Our target was a bacterial protein containing a HicB-like antitoxin domain. The site we will look at combined a stretch of beta sheet, a loop with accessible backbone, and a helical surface where hydrophobic side chains lay among glutamates. All the structures and binding effects here were predicted, and nothing was measured.

The target sequence was: MRPLQQTIKAVIRSGDEGGYMAECVEVAVVTQGRTIDETVANLKEAVALHLEGEAPAMFGLRERPTLVITLEVDPTYAQAS

We started from this 76-residue minibinder: MRIEFEELSPEQKKLFEKLMPEAEKIIEEFRKTGNTEEAYRRVKKLAKEKLRDNLGLRELYFRFVLREIFSVARSR

Predicted starting complex, target first:
């Protein structure tokens, strides 16, 4: 029996049209938002909906798992000239 | 547990493709209403009804459809 994981990892990155996309690793949750705050709120709701009526252990997760969210952003790079 | 699409049997791929018309209906309704919760609940219900005994296939289907609804590749 493998140890159950407490956290669900997610990545938020810029979408094509100026919004944001979020996707989880341990569960098949994908969502979006217009701002980072909206995307996090949608992500929290989507994860809760995904696990509703399911045993978290089926996903290798402990009860009431938490989210660890990574933001994928580009640093400001100097332009070559 | 994650299963990649390339790991599916021919029978599983065929089943997955047969479910796509129903998923497309959910995507079209989401485009009209913008109701994220309703779209998610409908995808979950569909996956549980059609794929109930195969968690890996259910999760692959979820990821595929949700990426179509919300993903960078299909954002508009």
């Amino acid at each position: 029996m493998r140890p159950l994981q407490q956290t669900i990892k997610a990545v938020i990155r810029s979408g094509d049209e100026g919004g944001y996309m979020a996707e989880c690793v341990e569960v098949a949750v994908v969502t979006q938002g217009r701002t980072i705050d909206e995307t996090v709120a949608n992500l929290k709701e989507a994860v809760a909906l995904h696990l509703e009526g399911e045993a978290p252990a089926m996903f290798g997760l402990r009860e009431r798992p938490t989210l660890v969210i990574t933001l994928e952003v580009d640093p400001t790079y100097a332009q070559a000239s | 547990m994650r299963i990649e699409f390339e790991e599916l049997s021919p029978e599983q791929k065929k089943l997955f493709e047969k479910l796509m018309p129903e998923a497309e209906k959910i995507i079209e309704e989401f485009r009209k209403t913008g109701n994220t919760e309703e779209a998610y609940r409908r995808v979950k219900k569909l996956a549980k009804e059609k794929l109930r005994d195969n968690l890996g296939l259910r999760e692959l289907y979820f990821r595929f459809v949700l990426r179509e609804i919300f993903s960078v590749a299909r954002s508009r």

On the target, the strands supplied M21, E23 and V30 to Q32, the loop A28 and V29, and the helices E45, A46, L49, H50, M58 and F59, with E52 and E54 in a connecting loop. The binder met them with its second and third helices. Each design changed the binder and was compared with the best so far, which we will call the baseline.

## Design 1: R67L

We began with R67L, replacing an arginine that formed a salt bridge with target E23 and lay against V30. Predicted binding was essentially unchanged, so the baseline stayed. Leucine kept the V30 contact without the salt bridge, suggesting that this charge pair contributed little.

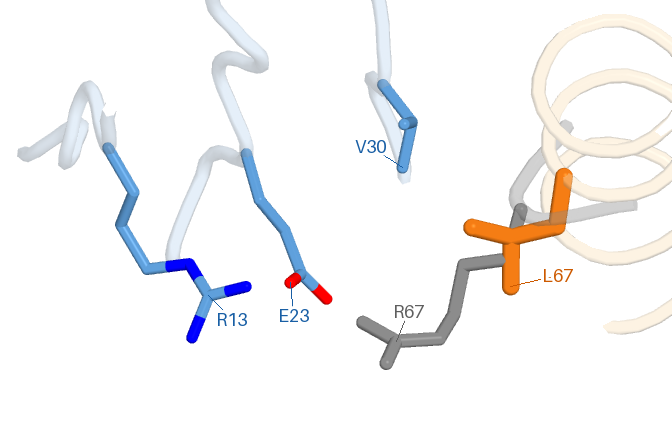
R67L is shown with the old side chain in gray, the new one in orange, and target R13, E23 and V30 in blue. In every panel, a dashed line is a polar contact in that particular model; the discussion ignores those that don't recur across predictions.

## Design 2: K44Y+E59M+F70H

Here three side chains changed together. K44 had hydrogen-bonded to the target backbone at L49, H50 and E52. E59 had bonded to target H50 and the A28 backbone while touching A28 and F59, and F70 had covered target M21 and V30 to Q32.

This design was predicted to bind worse and was dropped. It could not be placed reliably on the target. Lost hydrogen bonds were a plausible cause, but no single change could be blamed.

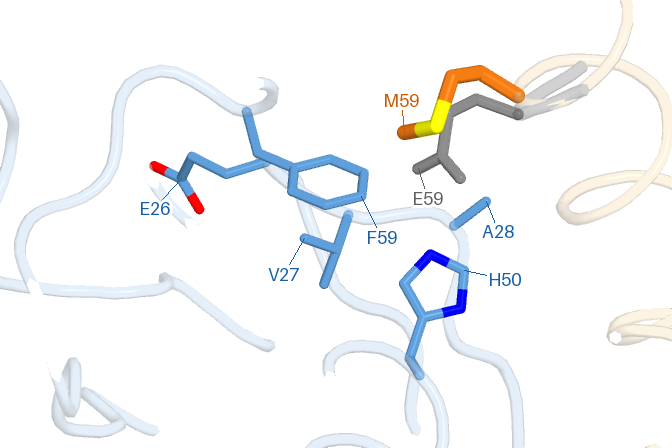
E59M is overlaid on the earlier design's pose, near target A28, H50 and F59.

## Design 3: E37D+K48L+R58H

Binder E37 had rested on target L49, near the like-charged E45, while K48 and R58 had each formed a salt bridge with target E54. Replacing all three reduced predicted binding, and we kept the starting design. The model found no dependable arrangement for the pair, though removing positive charge around target E54 may have contributed.

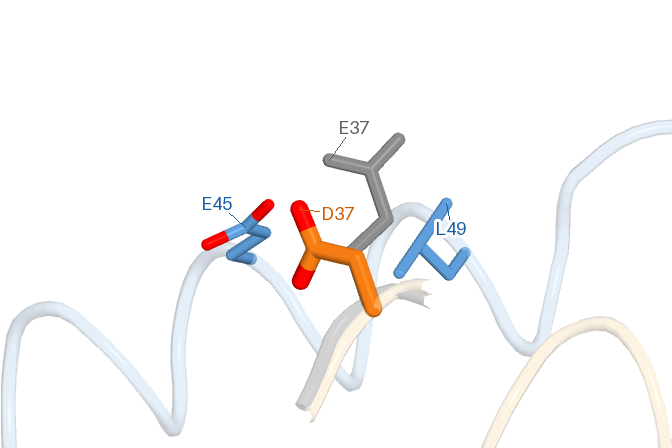
E37D is laid onto the earlier design's pose beside target E45 and L49.

## Design 4: F70V

F70V put a small, branched side chain in place of the ring that lay across target M21, V30, T31 and Q32. Predicted binding was greatly improved, and this became the baseline.

Valine still touched target V30, T31 and Q32. Elsewhere, binder Y40 gained a hydrogen bond to the target's V30 backbone, F62 reached target A28, and R63 reached target E23. Perhaps the ring had been too bulky against the strand, and a smaller hydrophobic group let both helices settle.

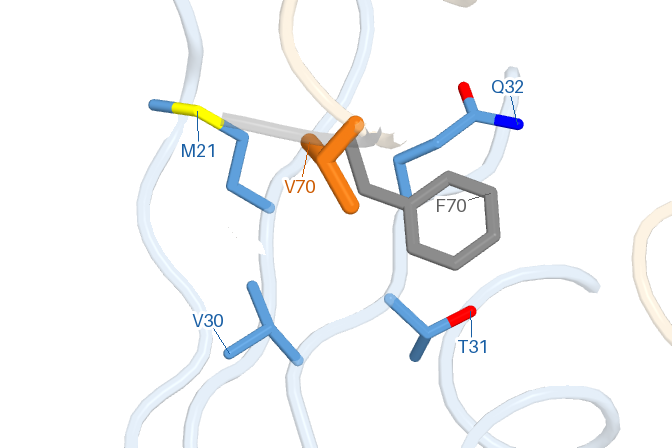
F70V faces target M21, V30, T31 and Q32.

## Design 5: L55V+E59M

Next came two changes early in the third helix. L55 had nestled against target M58 and F59, and E59 had hydrogen-bonded to target H50 and the A28 backbone. The predicted effect was strongly negative, and neither change was kept.

No trustworthy pose emerged. Methionine cannot reproduce a carboxylate's hydrogen bonds, and valine has less reach than leucine, so either could have mattered.

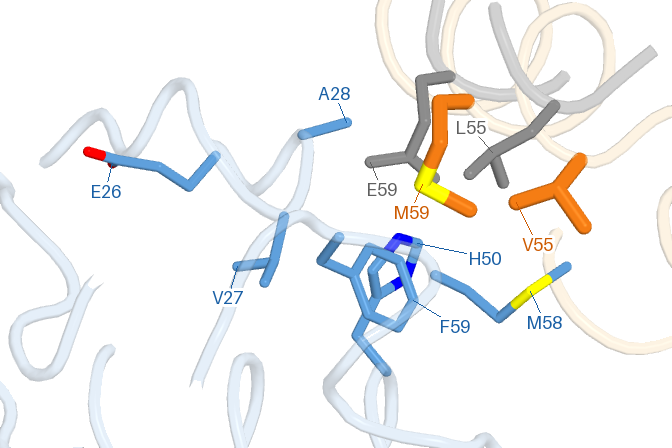
L55V+E59M appears with target A28, H50, M58 and F59.

## Design 6: E59W

E59W changed only the glutamate that linked target A28 and H50 and leaned on target F59. By the model, this design was far less likely to bind, and it was discarded. Its placement was uncertain, but position 59 had now been tested alone. The likely problem was the loss of glutamate's hydrogen bonds, possibly compounded by tryptophan's bulk.

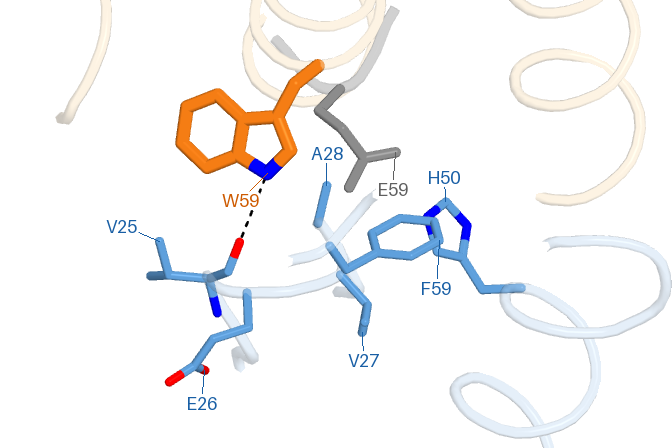
E59W is drawn among target V27, A28, H50 and F59.

## Design 7: R52P+L66Q+S71E

Of these three binder residues, only L66 had steady partners, target V29 and V30. R52, in a loop, and S71, in the third helix, had none. The combination was predicted to be advantageous, and all three changes joined the baseline.

Q66 kept leucine's contacts and added hydrogen bonds to the target backbone at A28 and V30. E71 only grazed target M21, P52 made no lasting contact, and binder K44 replaced R58 in a salt bridge with target E54. An amide suits exposed backbone because it both donates and accepts hydrogen bonds. That offered one explanation, although L66Q was never tested alone.

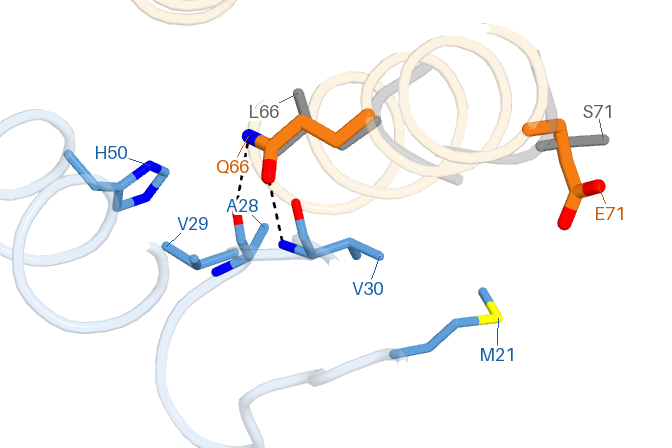
L66Q+S71E is shown with target M21, A28, V29 and V30.

## Design 8: R31K

R31K exchanged one positive residue for another in the first helix, where arginine had no steady target contact. The change was predicted to be tolerated, with no clear gain, and was not kept. Lysine found no partner either, as we might expect away from the interface.

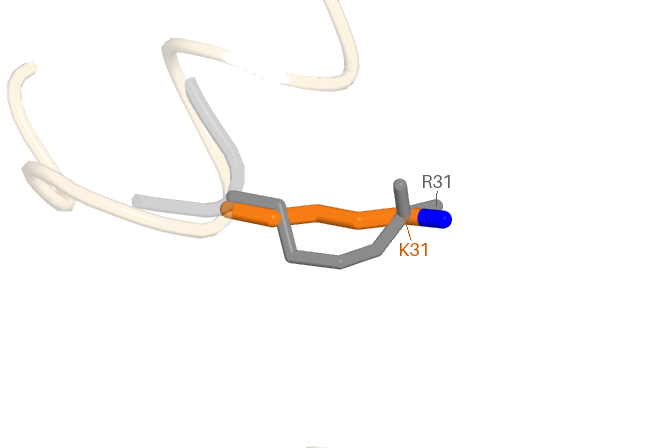
R31K appears with no target residue near enough to draw.

## Design 9: E59M+Q66M

Methionines now replaced E59, which bonded to target H50 and the A28 backbone, and Q66, which bonded to the target backbone at A28 and V30. Predicted binding was sharply reduced, so the baseline held. There was no reliable complex to inspect, but stripping polar partners from this stretch of backbone was a reasonable explanation.

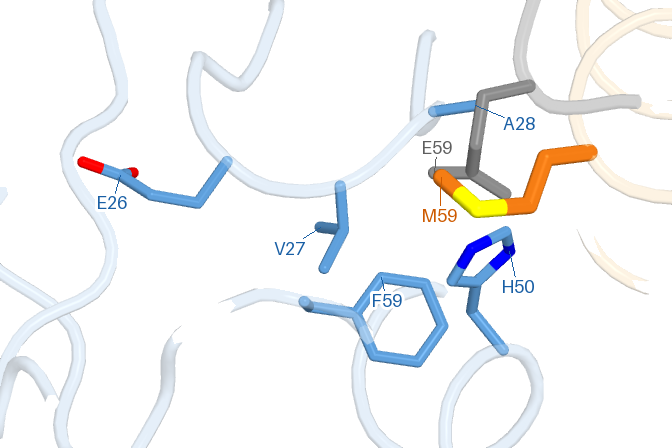
E59M sits near target A28, H50 and F59.

## Design 10: E37Q+A73S

Before these changes, binder E37 only brushed target L49, and A73 lay against target Q32. The predicted effect was neutral, and we carried neither forward.

Q37 touched and hydrogen-bonded to target E45, and S73 stayed on Q32. However, binder R41 lost its salt bridge to target E52, R63 its packing against E23, and R74 its bond to the G18 backbone. Gains and losses may have cancelled.

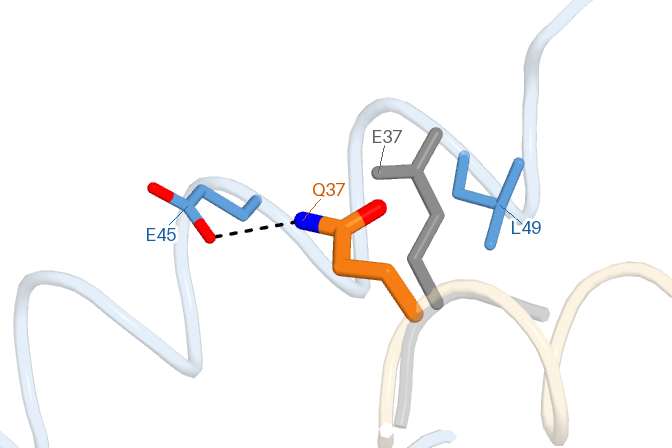
E37Q is shown beside target E45 and L49.

## Design 11: K44R+V70I+E71D

All three changes stayed within a chemical family. K44 had bonded to the target backbone at L49, H50 and E52 and paired with E54. V70 had touched target M21 and V30 to Q32, and E71 had just reached M21. Together they were predicted to be damaging and were set aside.

R44 lacked the bond to target H50, I70 kept valine's partners, and D71 had no steady contact. Binder R63, A73 and R74 also lost contacts with target E23, Q32 and G18, respectively. Extra bulk at 70 would fit the earlier phenylalanine result, but the three effects could not be separated.

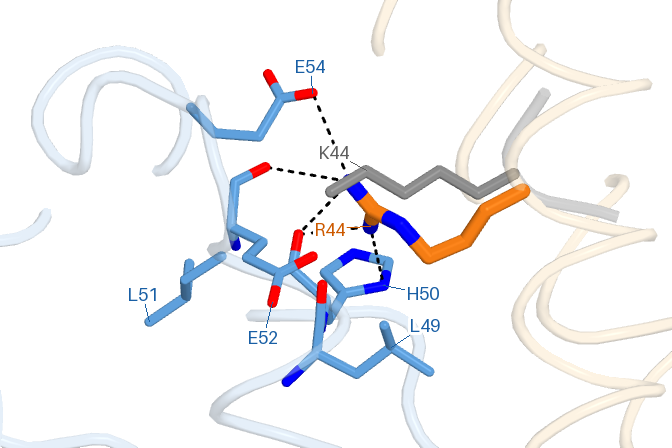
K44R appears with target L49, H50, E52 and E54.

## Design 12: M1S+E37M

Binder M1 had no steady contact with the target, and E37 made only glancing contact with target L49. With both replaced, the design was predicted to bind better and became the baseline.

S1 still had no partner, whereas M37 lay across target E45, A46 and L49. A flexible, uncharged chain probably suited this helical patch and avoided repulsion from E45. Losing the charge had not sufficed in the design containing Q37, which pointed toward packing, although both designs carried a second change.

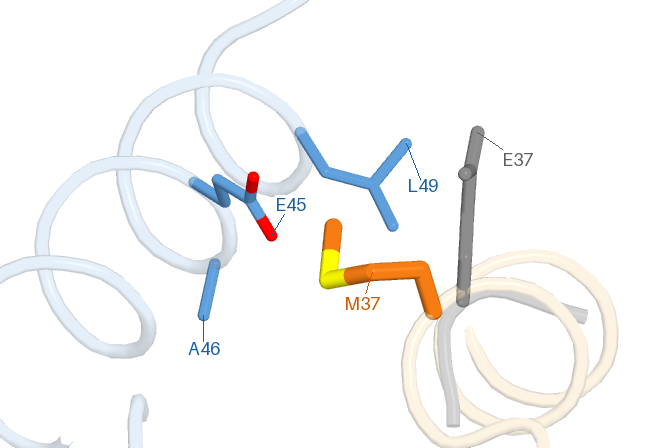
E37M faces target E45, A46 and L49.

## Design 13: R63F

R63F replaced an arginine that paired with target E23, touched A28, and hydrogen-bonded to the backbone of C24, V25 and V27. Predicted binding stayed about level, and the baseline kept arginine.

F63 rested on target V30, binder R2 bonded to the target's C24 backbone, and E59 gained packing against H50. Meanwhile, binder F62, Q66 and R67 lost contacts with target A28, V30 and E23, respectively. The interface seemed to compensate by rearranging.

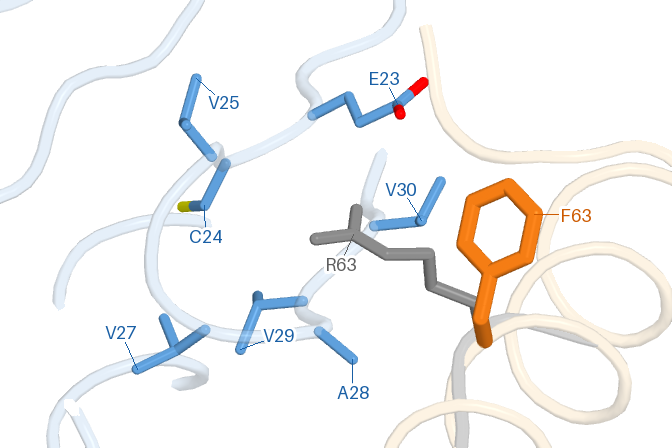
R63F is drawn with target E23, C24, V25, V27, A28 and V30.

## Design 14: K44N

K44N shortened the side chain that reached target E54 and the backbone at L49, H50 and E52. It was predicted to be tolerated, without an advantage, and was not adopted.

N44 simply touched target L49, and binder M37 and F62 lost contact with target A46 and A28. But binder K48 picked up the backbone bonds to target H50 and E52, and R58 again paired with E54. Nearby positive residues apparently covered for the lysine.

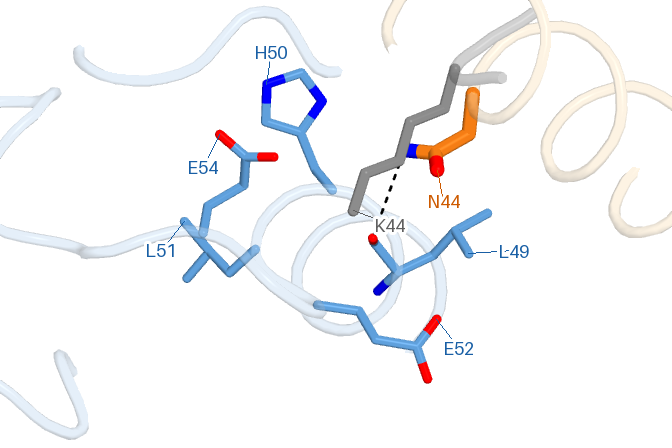
K44N is shown near target L49, H50, E52 and E54.

## Design 15: Y40F+R41W+R67Q

Y40 had bonded to the target's V30 backbone and touched A46. R41 had rested on target L49, and R67 had paired with target E23 while touching V30. The predicted effect was negative, so these changes were dropped.

The new side chains kept the packing but lost the hydrogen bond and salt bridge. Binder R63 also lost its links to target E23, C24 and V27, although K44 gained packing against H50. Since R67L had been tolerated earlier, the missing tyrosine hydroxyl or the bulky tryptophan seemed likelier causes, but neither was isolated.

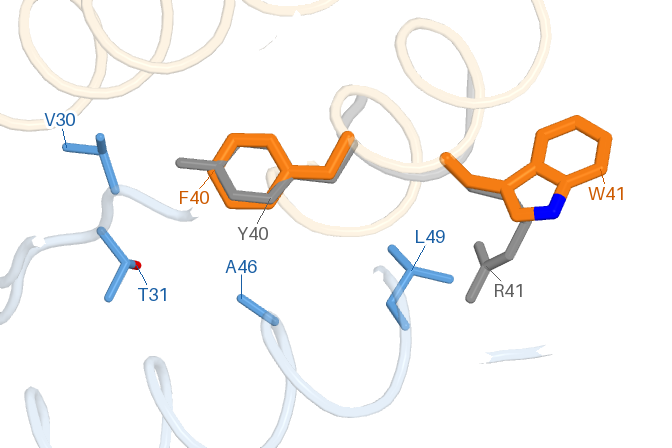
Y40F+R41W appears with target V30, T31, A46 and L49.

## Design 16: R31K+R63F

Here two familiar changes met. R31 had no steady partner, while R63 engaged target E23, A28 and the nearby backbone. Predicted binding was effectively unchanged, and the baseline stood.

K31 made no lasting contact, and F63 again lay on target V30, with the same losses elsewhere as before. This time binder R2 bonded to the target backbone at V25 and V27 and touched A28, possibly standing in for R63.

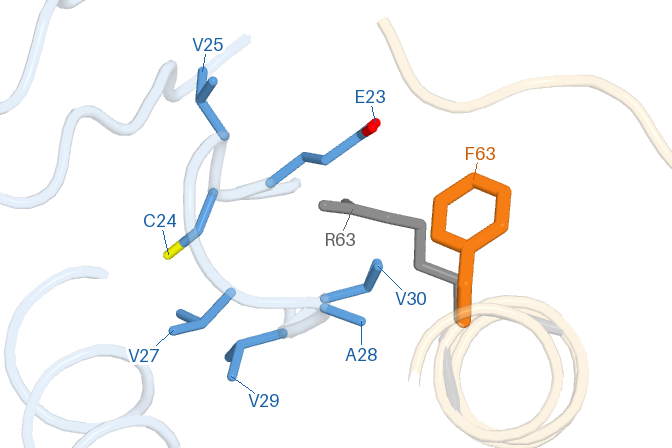
R63F is shown among target E23, V25, V27, A28 and V30.

## What the predictions favored

The best design was design 12, which carried M1S+E37M+R52P+L66Q+F70V+S71E. It was predicted to bind far better than the start, with a confidently modelled interface.

Its sequence was: SRIEFEELSPEQKKLFEKLMPEAEKIIEEFRKTGNTMEAYRRVKKLAKEKLPDNLGLRELYFRFVQREIVEVARSR

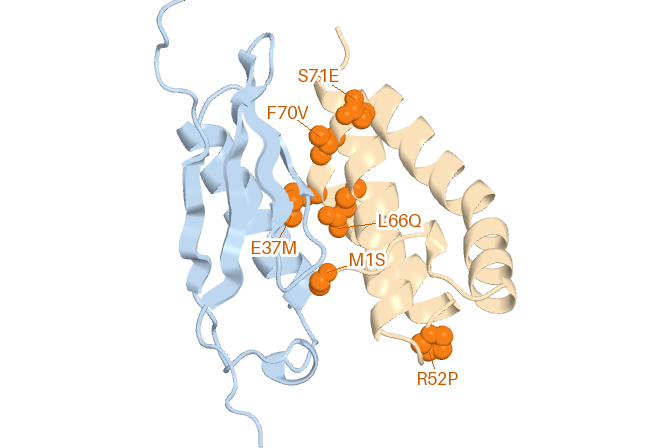
The final complex shows the target in pale blue and the binder in pale orange, with side chains that differ from the start as orange spheres.

So what did this target want? At the center, the predictions favored polar side chains matched to its backbone: binder E59 at target A28 and H50, Q66 at A28 and V30, and probably Y40 at V30. Around them, they favored moderate hydrophobic groups: most clearly a small valine at binder position 70 against the sheet, and more tentatively methionine at 37 against target A46 and L49 and leucine at 55 against target M58 and F59.

Positive binder residues faced target E54 from positions 44 and 48, and E23 from 63 and 67, although 44, 63 and 67 each tolerated an uncharged replacement. The predictions argued against a bulky ring at 70 and, less cleanly, against removing several positive charges near target E54 at once. Above all, they favored keeping the binder's E59, since every design that replaced it was predicted to bind worse.